# Substitutions in a minibinder against NrdR

The target was the transcriptional repressor NrdR from Clostridium botulinum.

Target sequence: MKCPFCNFEESKVVDSRATDDNTTIRRRRECLNCNKRYTTYEKIEDFPVLVVKKDLTRENFNKEKIINGLIIACQKRPVSRKQIEDIAYEIEKSISNRMVTEIASKDIGEMIMDKLKQVDEISYVRFASVYRQFKDINTFLEEIKNLVVN

Starting binder sequence: QSIIEILLDLLEFHSDKLSEENKKAVKELSELVDNTDDEKTIKIIEERLKILLKIIIEEIKKA

In silico complex, binder last:
């Protein structure tokens, strides 16, 4: 790493500490040429995932968008904020583990519905009514009947 | 969860897509369900709720 004082490219690390949120390592470095000290920060490089929407436009993956959609679907339902955040975290983790640069918005919607169905069936039906494009009401009613029977 | 309970919940959740007349119809059907034991009446109410839900589904498709 180039020294900011003399441009010499070799230094030694004399102290390392995680920042308050544990996402960054703060390092104190000493130049091997001029002995002056300076501070650097190290972060994990992350590759952004793009969400491919129905119209083929792209936007950055954003966990907060999932959380906001879940808050709407779960209004007045016995679903805690923690449960909503856990669903969004698990989906984010699943997408990251795929090691992909792009994911279809439809696939994210199906992941959300799979999680919601296990948490609250009413919230699942509300979400499905917005995110699936049922060609007719009979298809949608069949989905509802499957939830009710047992 | 009965199908009527799910239908009523969806109609309330999407109430912004209903006319004032149809919102009133949903409320009246909800009250009628609470006050009747007659199976024929309940089935008629269910069919009315399905018609109202169809309106919502068509409005969502337009968006």
């Amino acid at each position: 790493m180039k020294c900011p004082f003399c441009n010499f490219e070799e230094s030694k690390v004399v102290d390392s500490r995680a920042t308050d949120d544990n996402t960054t390592i703060r390092r104190r470095r000493e130049c091997l040429n001029c002995n002056k000290r300076y501070t650097t920060y190290e972060k994990i490089e992350d590759f952004p995932v793009l969400v491919v929407k129905k119209d083929l436009t792209r936007e950055n993956f954003n966990k907060e968008k999932i959380i906001n959609g879940l808050i709407i679907a779960c209004q007045k339902r016995p679903v805690s904020r923690k449960q909503i955040e856990d669903i969004a975290y698990e989906i984010e983790k699943s997408i990251s583990n795929r090691m992909v640069t792009e994911i279809a918005s439809k696939d994210i919607g199906e992941m959300i519905m799979d999680k919601l169905k296990q948490v609250d069936e009413i919230s699942y039906v509300r979400f499905a009514s917005v995110y699936r494009q049922f060609k007719d009401i009979n298809t949608f009613l069949e989905e509802i009947k499957n939830l009710v029977v047992n | 969860q009965s199908i009527i309970e799910i239908l009523l919940d969806l109609l309330e959740f999407h109430s912004d897509k209903l006319s004032e007349e149809n919102k009133k119809a949903v409320k009246e059907l909800s009250e009628l369900v609470d006050n009747t034991d007659d199976e024929k009446t309940i089935k008629i109410i269910e069919e009315r709720l399905k018609i109202l839900l169809k309106i919502i589904i068509e409005e969502i498709k337009k968006a």

All structures and binding outcomes described here were predicted by computation, and none came from an experiment.

## Binder helix 1 and the end of helix 3

The mutant p.Phe13Gln/p.Lys61Trp was predicted to bind far more weakly than the starting design. Binder Phe13 had rested against target Ile72, Ala73 and Arg126, while binder Lys61 had hydrogen-bonded to the backbone of target Phe134 and Lys135. The mutant could not be placed reliably on the target. Either the lost aromatic ring or the lost flexible amine could have been responsible.

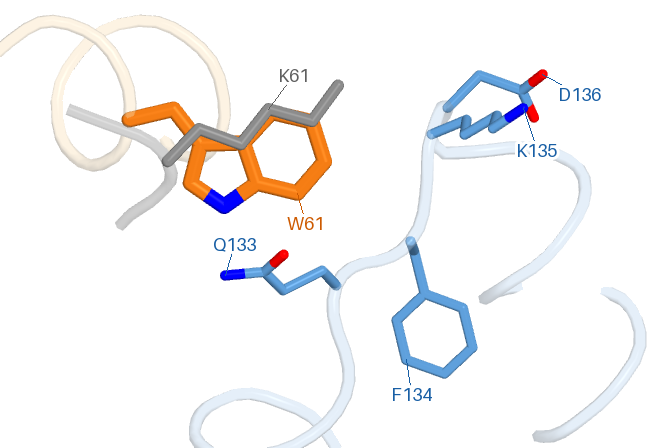
Binder p.Lys61Trp overlaid on the earlier pose near target Gln133, Phe134, Lys135 and Asp136, with the old side chain gray, the new one orange and target residues blue. The close-ups each come from a single predicted structure, whose polar contacts are dashed; some don't hold up in repeat predictions, and the text doesn't count them.

For p.Phe13Glu/p.Lys61Ile, the predicted effect was strongly negative, again with no dependable binding arrangement. Glutamate would bring a charge to the nonpolar target residues Ile72 and Ala73, and the isoleucine side chain could not donate a hydrogen bond to the target backbone.

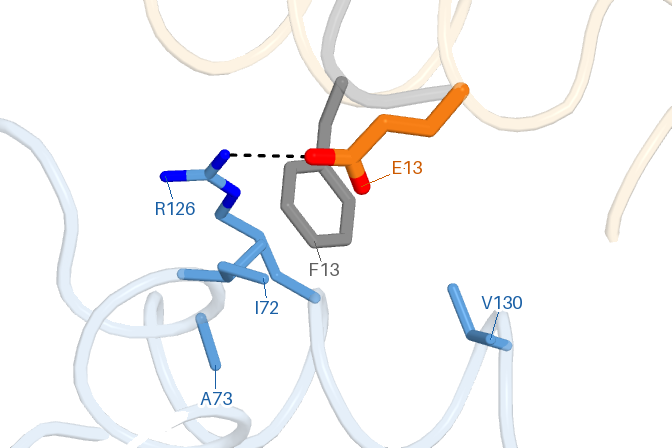
Binder p.Phe13Glu with target Ile72, Ala73, Arg126 and Val130.

A large predicted loss followed p.His14Tyr/p.Ile60Tyr. Binder His14 had hydrogen-bonded to target Ser129, and binder Ile60 had only grazed target Ser129 and Val130. Two tyrosines may have crowded this spot, although the modelled complex was too uncertain to show it.

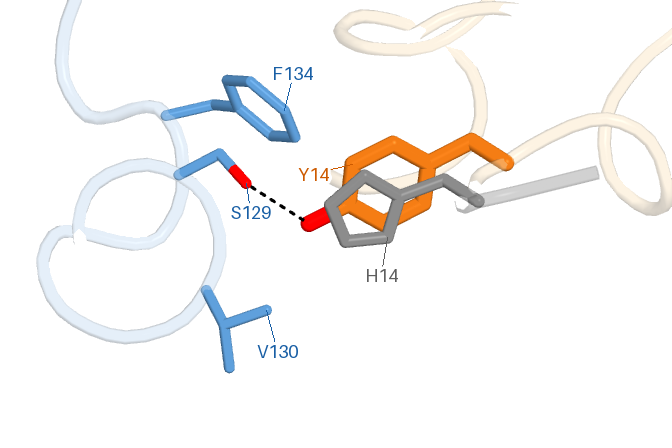
Binder p.His14Tyr with target Ser129, Val130 and Phe134.

The mutant p.Gln1His/p.Lys61Arg was expected to be a stronger binder and became the current lead. Binder His1, in the N-terminal loop, lay against target Ile122 as glutamine had. Binder Arg61 kept the packing and backbone hydrogen bond with target Lys135, but not the bond to Phe134. Arginine preserved a long, positively charged donor, yet the contacts did not explain the gain or show which substitution produced it.

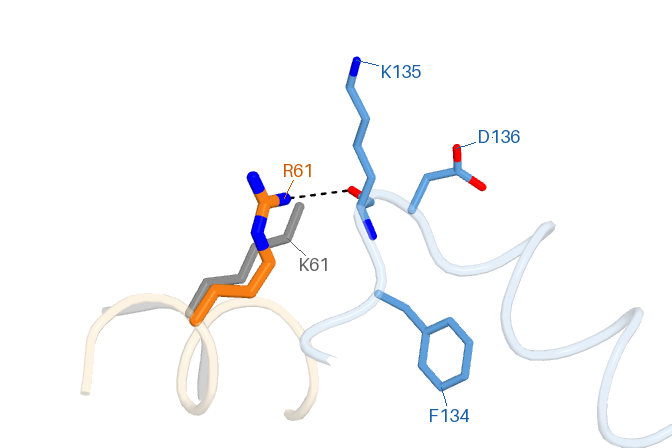
Binder p.Lys61Arg with target Phe134, Lys135 and Asp136.

Relative to the current lead, p.Phe13Gln/p.Arg61Trp was computed to be highly unfavorable. It gave no trustworthy model of the complex, so binder His1 did not rescue this pairing. The ring that had met target Ile72 and Ala73 was again removed, together with the flexible donor to the backbone of target Lys135.

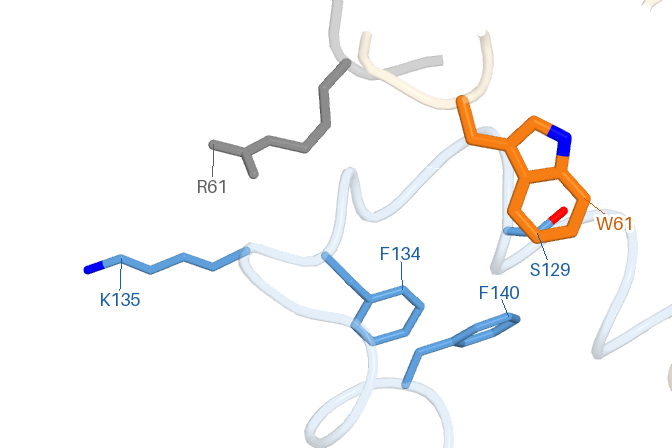
Binder p.Arg61Trp overlaid on the earlier pose near target Ser129, Phe134, Lys135 and Phe140.

## The face around target Ile137, Phe140 and Leu141

With p.His1Gln/p.Leu53Lys, binding was predicted to be much weaker, and the binder's placement became uncertain. Binder Leu53, in helix 3, had packed against target Ile137 and Phe140. Because Gln1 had been compatible with a defined complex in the starting design, a charge on this hydrophobic surface was the likelier cause.

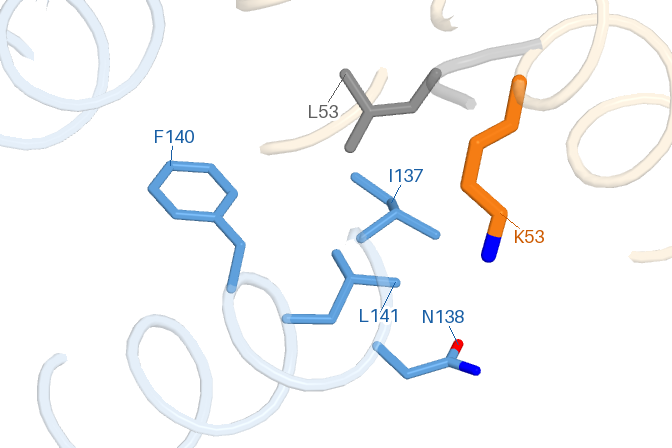
Binder p.Leu53Lys with target Ile137, Asn138, Phe140 and Leu141.

The predicted effect of p.His14Tyr/p.Lys54Met was a large loss. Binder Tyr14 kept the hydrogen bond to target Ser129, packed against Ser129 and Val130, and bonded to the Val130 backbone. However, binder Met54 only brushed target Ile137, where lysine had packed, and binder Leu53 and Ile57 both lost target Phe140. The local additions apparently did not offset the loosening of helix 3.

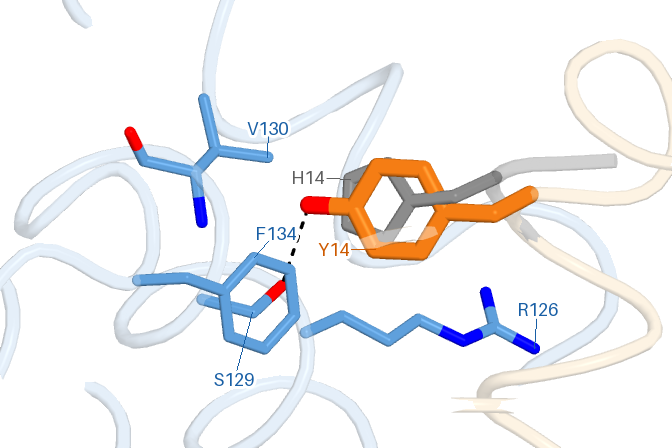
Binder p.His14Tyr with target Arg126, Ser129, Val130 and Phe134.

The mutant p.Lys54Leu/p.Arg61Met was expected to be a far weaker binder. Binder Leu54 still touched target Ile137, and binder Met61 still touched target Lys135, but the hydrogen bond to the Lys135 backbone was gone. This suggested that packing alone was insufficient at position 61, although Leu54 may also have contributed.

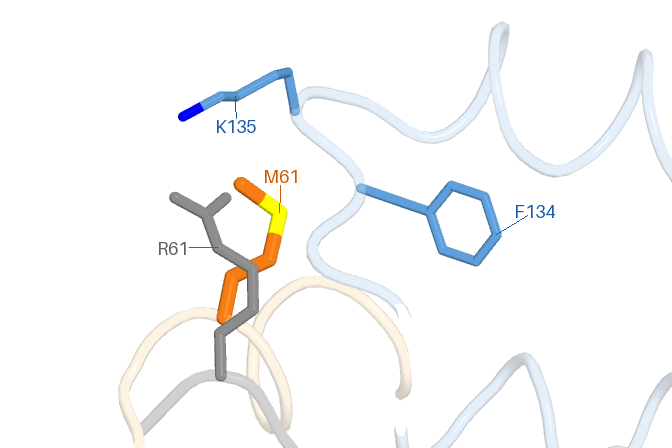
Binder p.Arg61Met with target Phe134 and Lys135.

The mutant p.Leu7Phe/p.Ile51Pro was predicted to bind more tightly, and both substitutions were carried forward in the current lead. In helix 1, binder Leu7 had scarcely reached target Leu141, whereas Phe7 packed against Leu141 and Ile144. Binder Ile3, Leu10 and Ile57 gained contact with target Val148, Ser129 and Phe134, respectively, while binder Leu53 lost target Ile137. The larger ring plausibly filled a hydrophobic gap. Binder position 51 made no persistent target contact before or after, but proline can bend a helix, so an indirect contribution remained possible.

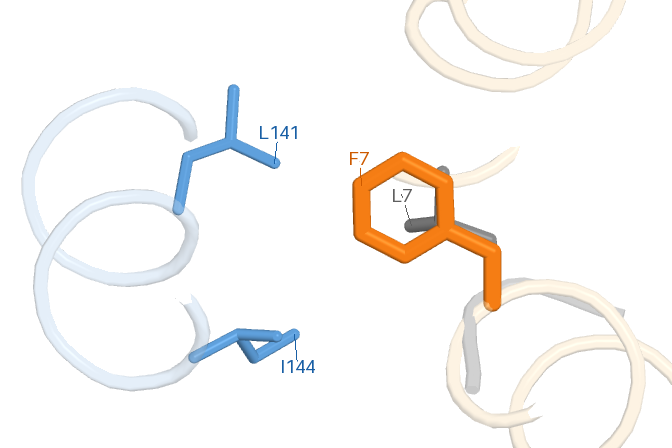
Binder p.Leu7Phe with target Leu141 and Ile144.

## The region of target Arg126 and the flanking contacts

The combination p.Phe13Val/p.Lys50Glu was computed to be very unfavorable and left the binding mode unresolved. Valine, though hydrophobic, was probably too short to span target Ile72, Ala73 and Arg126. Glutamate also reversed the charge of binder Lys50, in helix 3, which had lain against target Leu141.

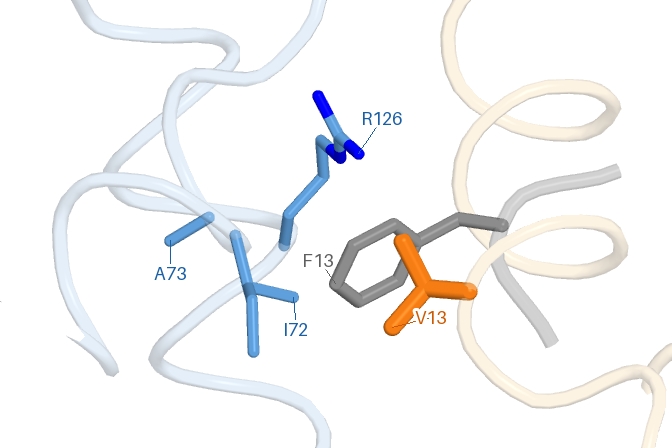
Binder p.Phe13Val with target Ile72, Ala73 and Arg126.

For p.Asp9Gly/p.Lys50Leu, the predicted loss was large. Binder Asp9 had packed against target Ile122 and formed a salt bridge with Arg126, whereas Gly9 offered only a backbone hydrogen bond to Arg126. Binder Leu50 retained target Leu141. Elsewhere, binder Glu12 gained salt bridges to target Lys76 and Arg126, binder Phe7 shifted from target Ile144 to Phe140, and binder Arg61 lost target Gln133. The new charge pairs apparently did not compensate, and glycine may also have destabilized helix 1.

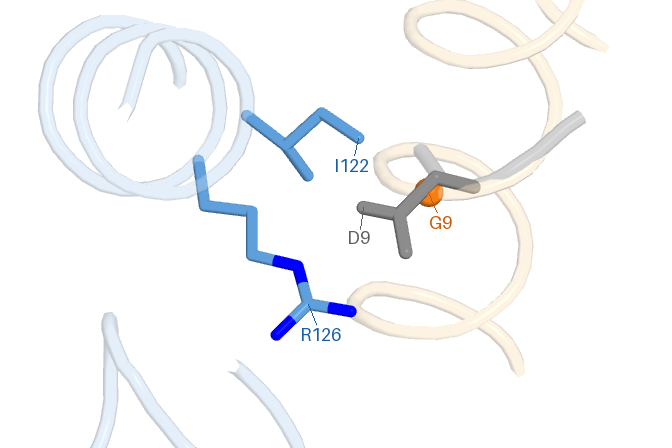
Binder p.Asp9Gly with target Ile122 and Arg126.

The mutant p.Leu10Arg/p.Phe13Tyr was predicted to bind much more weakly and had no reliable docked position. Binder Leu10 had sat among target Val125, Arg126, Ser129 and Phe140. Arginine there would probably bury a positive charge beside target Arg126, so the result said little about the milder addition of a hydroxyl at binder position 13.

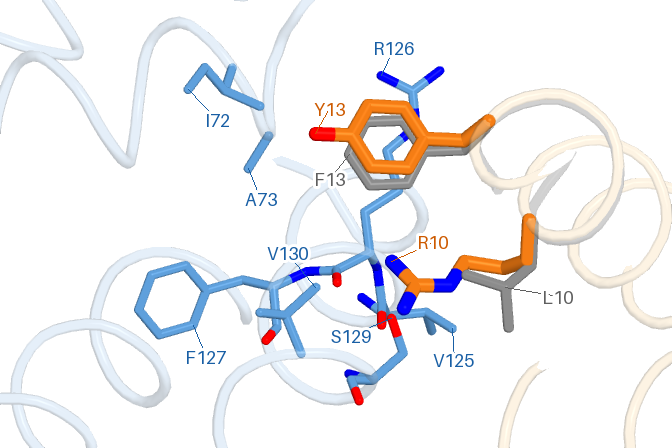
Binder p.Leu10Arg/p.Phe13Tyr overlaid on the earlier pose near target Ile72, Ala73, Val125, Arg126, Phe127, Ser129 and Val130.

The predicted effect of p.Phe13Thr/p.Arg61Glu was sharply negative, and no credible complex emerged. Binder Arg61 had packed along target Gln133, Phe134 and Lys135 and bonded to the Lys135 backbone. Glutamate could not serve as the same kind of donor, and the small, polar threonine would cover little of target Ile72 and Ala73.

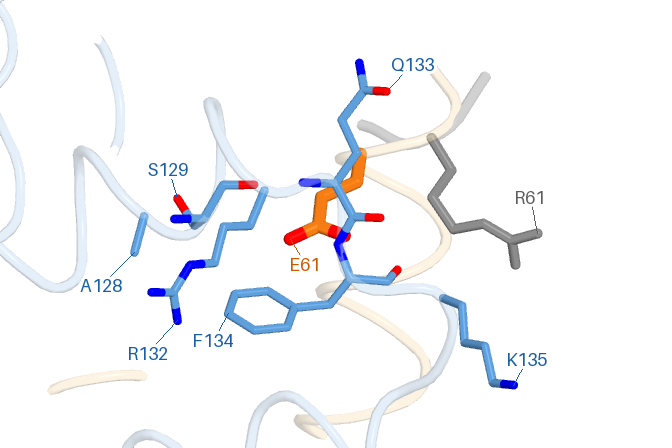
Binder p.Arg61Glu overlaid on the earlier pose near target Ala128, Ser129, Arg132, Gln133, Phe134 and Lys135.

The mutant p.Phe13Trp/p.Lys50Arg was expected to be a weaker binder, though by a smaller margin than the earlier losses. Binder Trp13 kept target Ile72 and Arg126 but lost Ala73, and binder Arg50 stayed against target Leu141. Binder Ile3 moved from target Val148 to Ile144, and binder Arg61 lost target Gln133. A large nonpolar ring thus seemed compatible with the interface, with tryptophan perhaps fitting less closely than phenylalanine.

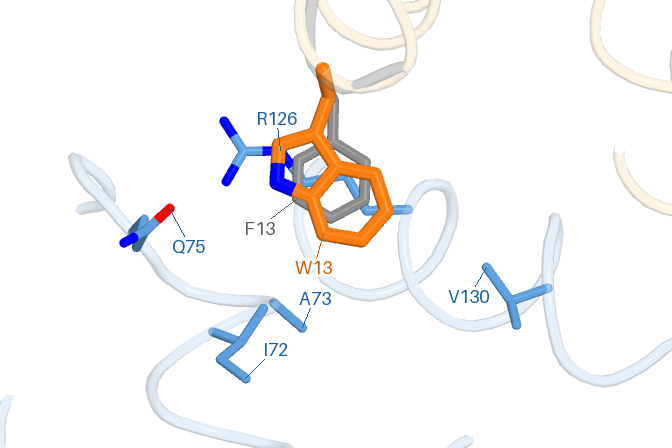
Binder p.Phe13Trp with target Ile72, Ala73, Gln75, Arg126 and Val130.

## The surface from target Val125 to Val148

A steep predicted loss accompanied p.Ile6Trp/p.His14Leu, for which the binder's position could not be established. Binder Ile6 had fitted against target Val125 and Ile144, where tryptophan may have been too bulky. The side chain of binder Leu14 could not maintain the hydrogen bond to target Ser129.

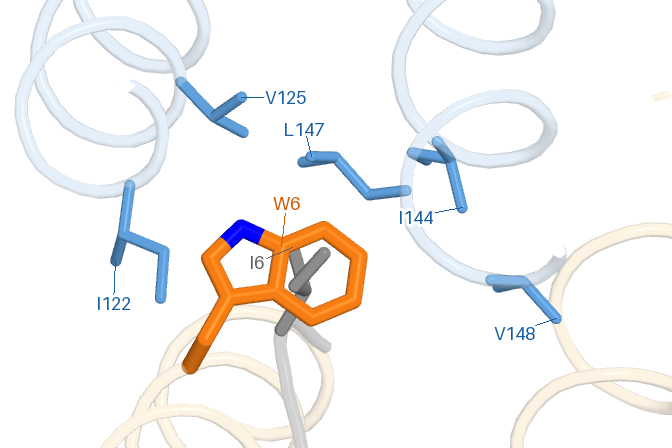
Binder p.Ile6Trp with target Ile122, Val125, Ile144, Leu147 and Val148.

The pair p.Phe13Asp/p.Ile57Leu was computed to be strongly unfavorable, with no well-defined complex. Binder Ile57 had contacted target Phe134, Ile137 and Phe140, and leucine preserved its size and hydrophobicity. Suspicion therefore fell mainly on the short, charged aspartate facing target Ile72 and Ala73.

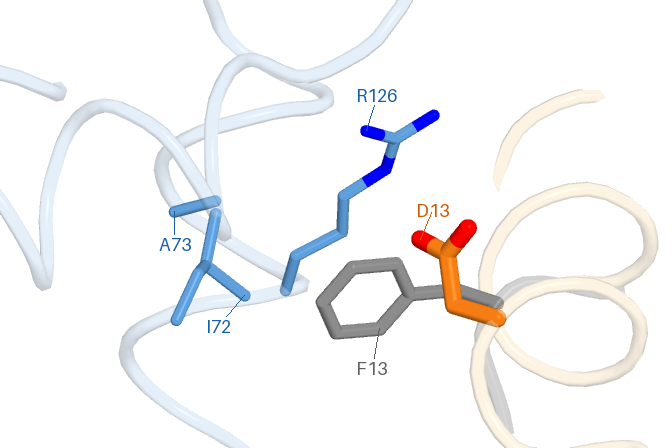
Binder p.Phe13Asp overlaid on the earlier pose near target Ile72, Ala73 and Arg126.

The mutant p.Ile3Phe/p.Ile57Phe gave a predicted gain and replaced the current lead. Binder Phe3 reached target Leu141 and Ile144 as well as Val148, which isoleucine had already touched. Binder Phe57 kept target Phe134 and Phe140 but gave up Ile137. Binder His1 gained packing and a hydrogen bond with target Glu121, plus a backbone-to-backbone bond with Leu147. Meanwhile, binder Phe7 lost target Ile144, and binder Lys50 lost target Leu141. Broader hydrophobic coverage and aromatic pairing were plausible explanations, but neither substitution was examined alone.

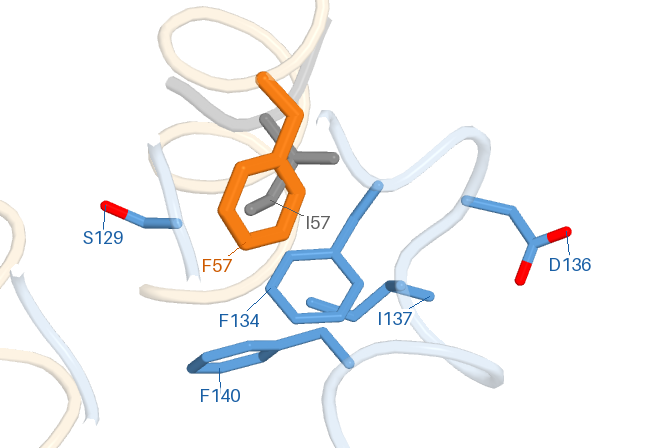
Binder p.Ile57Phe with target Ser129, Phe134, Asp136, Ile137 and Phe140.

## The interface as a whole

The best design overall carried p.Gln1His/p.Ile3Phe/p.Leu7Phe/p.Ile51Pro/p.Ile57Phe/p.Lys61Arg. It was predicted to bind far more tightly than the starting design, and its interface was modelled with confidence.

Final binder sequence: HSFIEIFLDLLEFHSDKLSEENKKAVKELSELVDNTDDEKTIKIIEERLKPLLKIIFEEIRKA

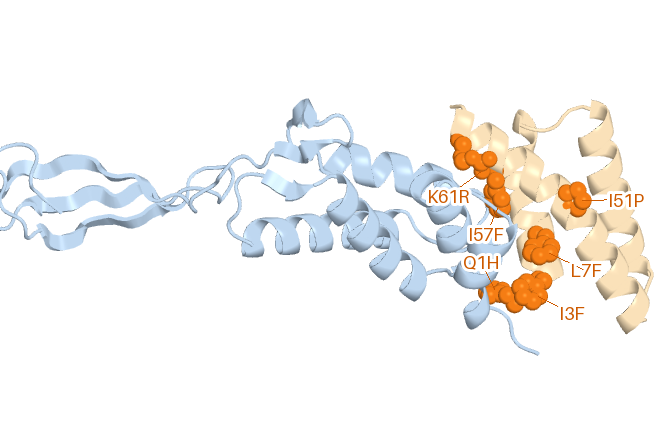
The final complex, with the target pale blue, the binder pale orange and side chains differing from the start shown as orange spheres.

Because substitutions always came in pairs, preferences at individual positions remained inferences. The predictions favored hydrophobic coverage of target Val125, Phe134, Ile137, Phe140, Leu141, Ile144 and Val148, with phenylalanine at binder positions 3, 7 and 57 and aliphatic side chains at 6, 10 and 53. They also favored keeping binder Phe13 against target Ile72, Ala73 and Arg126, since every mutant that replaced it fared worse.

Around that core, the predictions favored binder Asp9 paired with target Arg126, binder His14 bonded to target Ser129, and binder His1 beside target Glu121. At binder position 61, they favored a long, positive hydrogen-bond donor such as arginine, directed at the backbone of target Phe134 and Lys135. Binder Lys50 and Lys54 were retained, and both ended up against target Ile137.

The predictions argued against charges at binder positions 10 and 53, small or polar residues at 13, glycine at 9, tryptophan at 6, tyrosine or leucine at 14, and nonpolar or acidic residues at 61.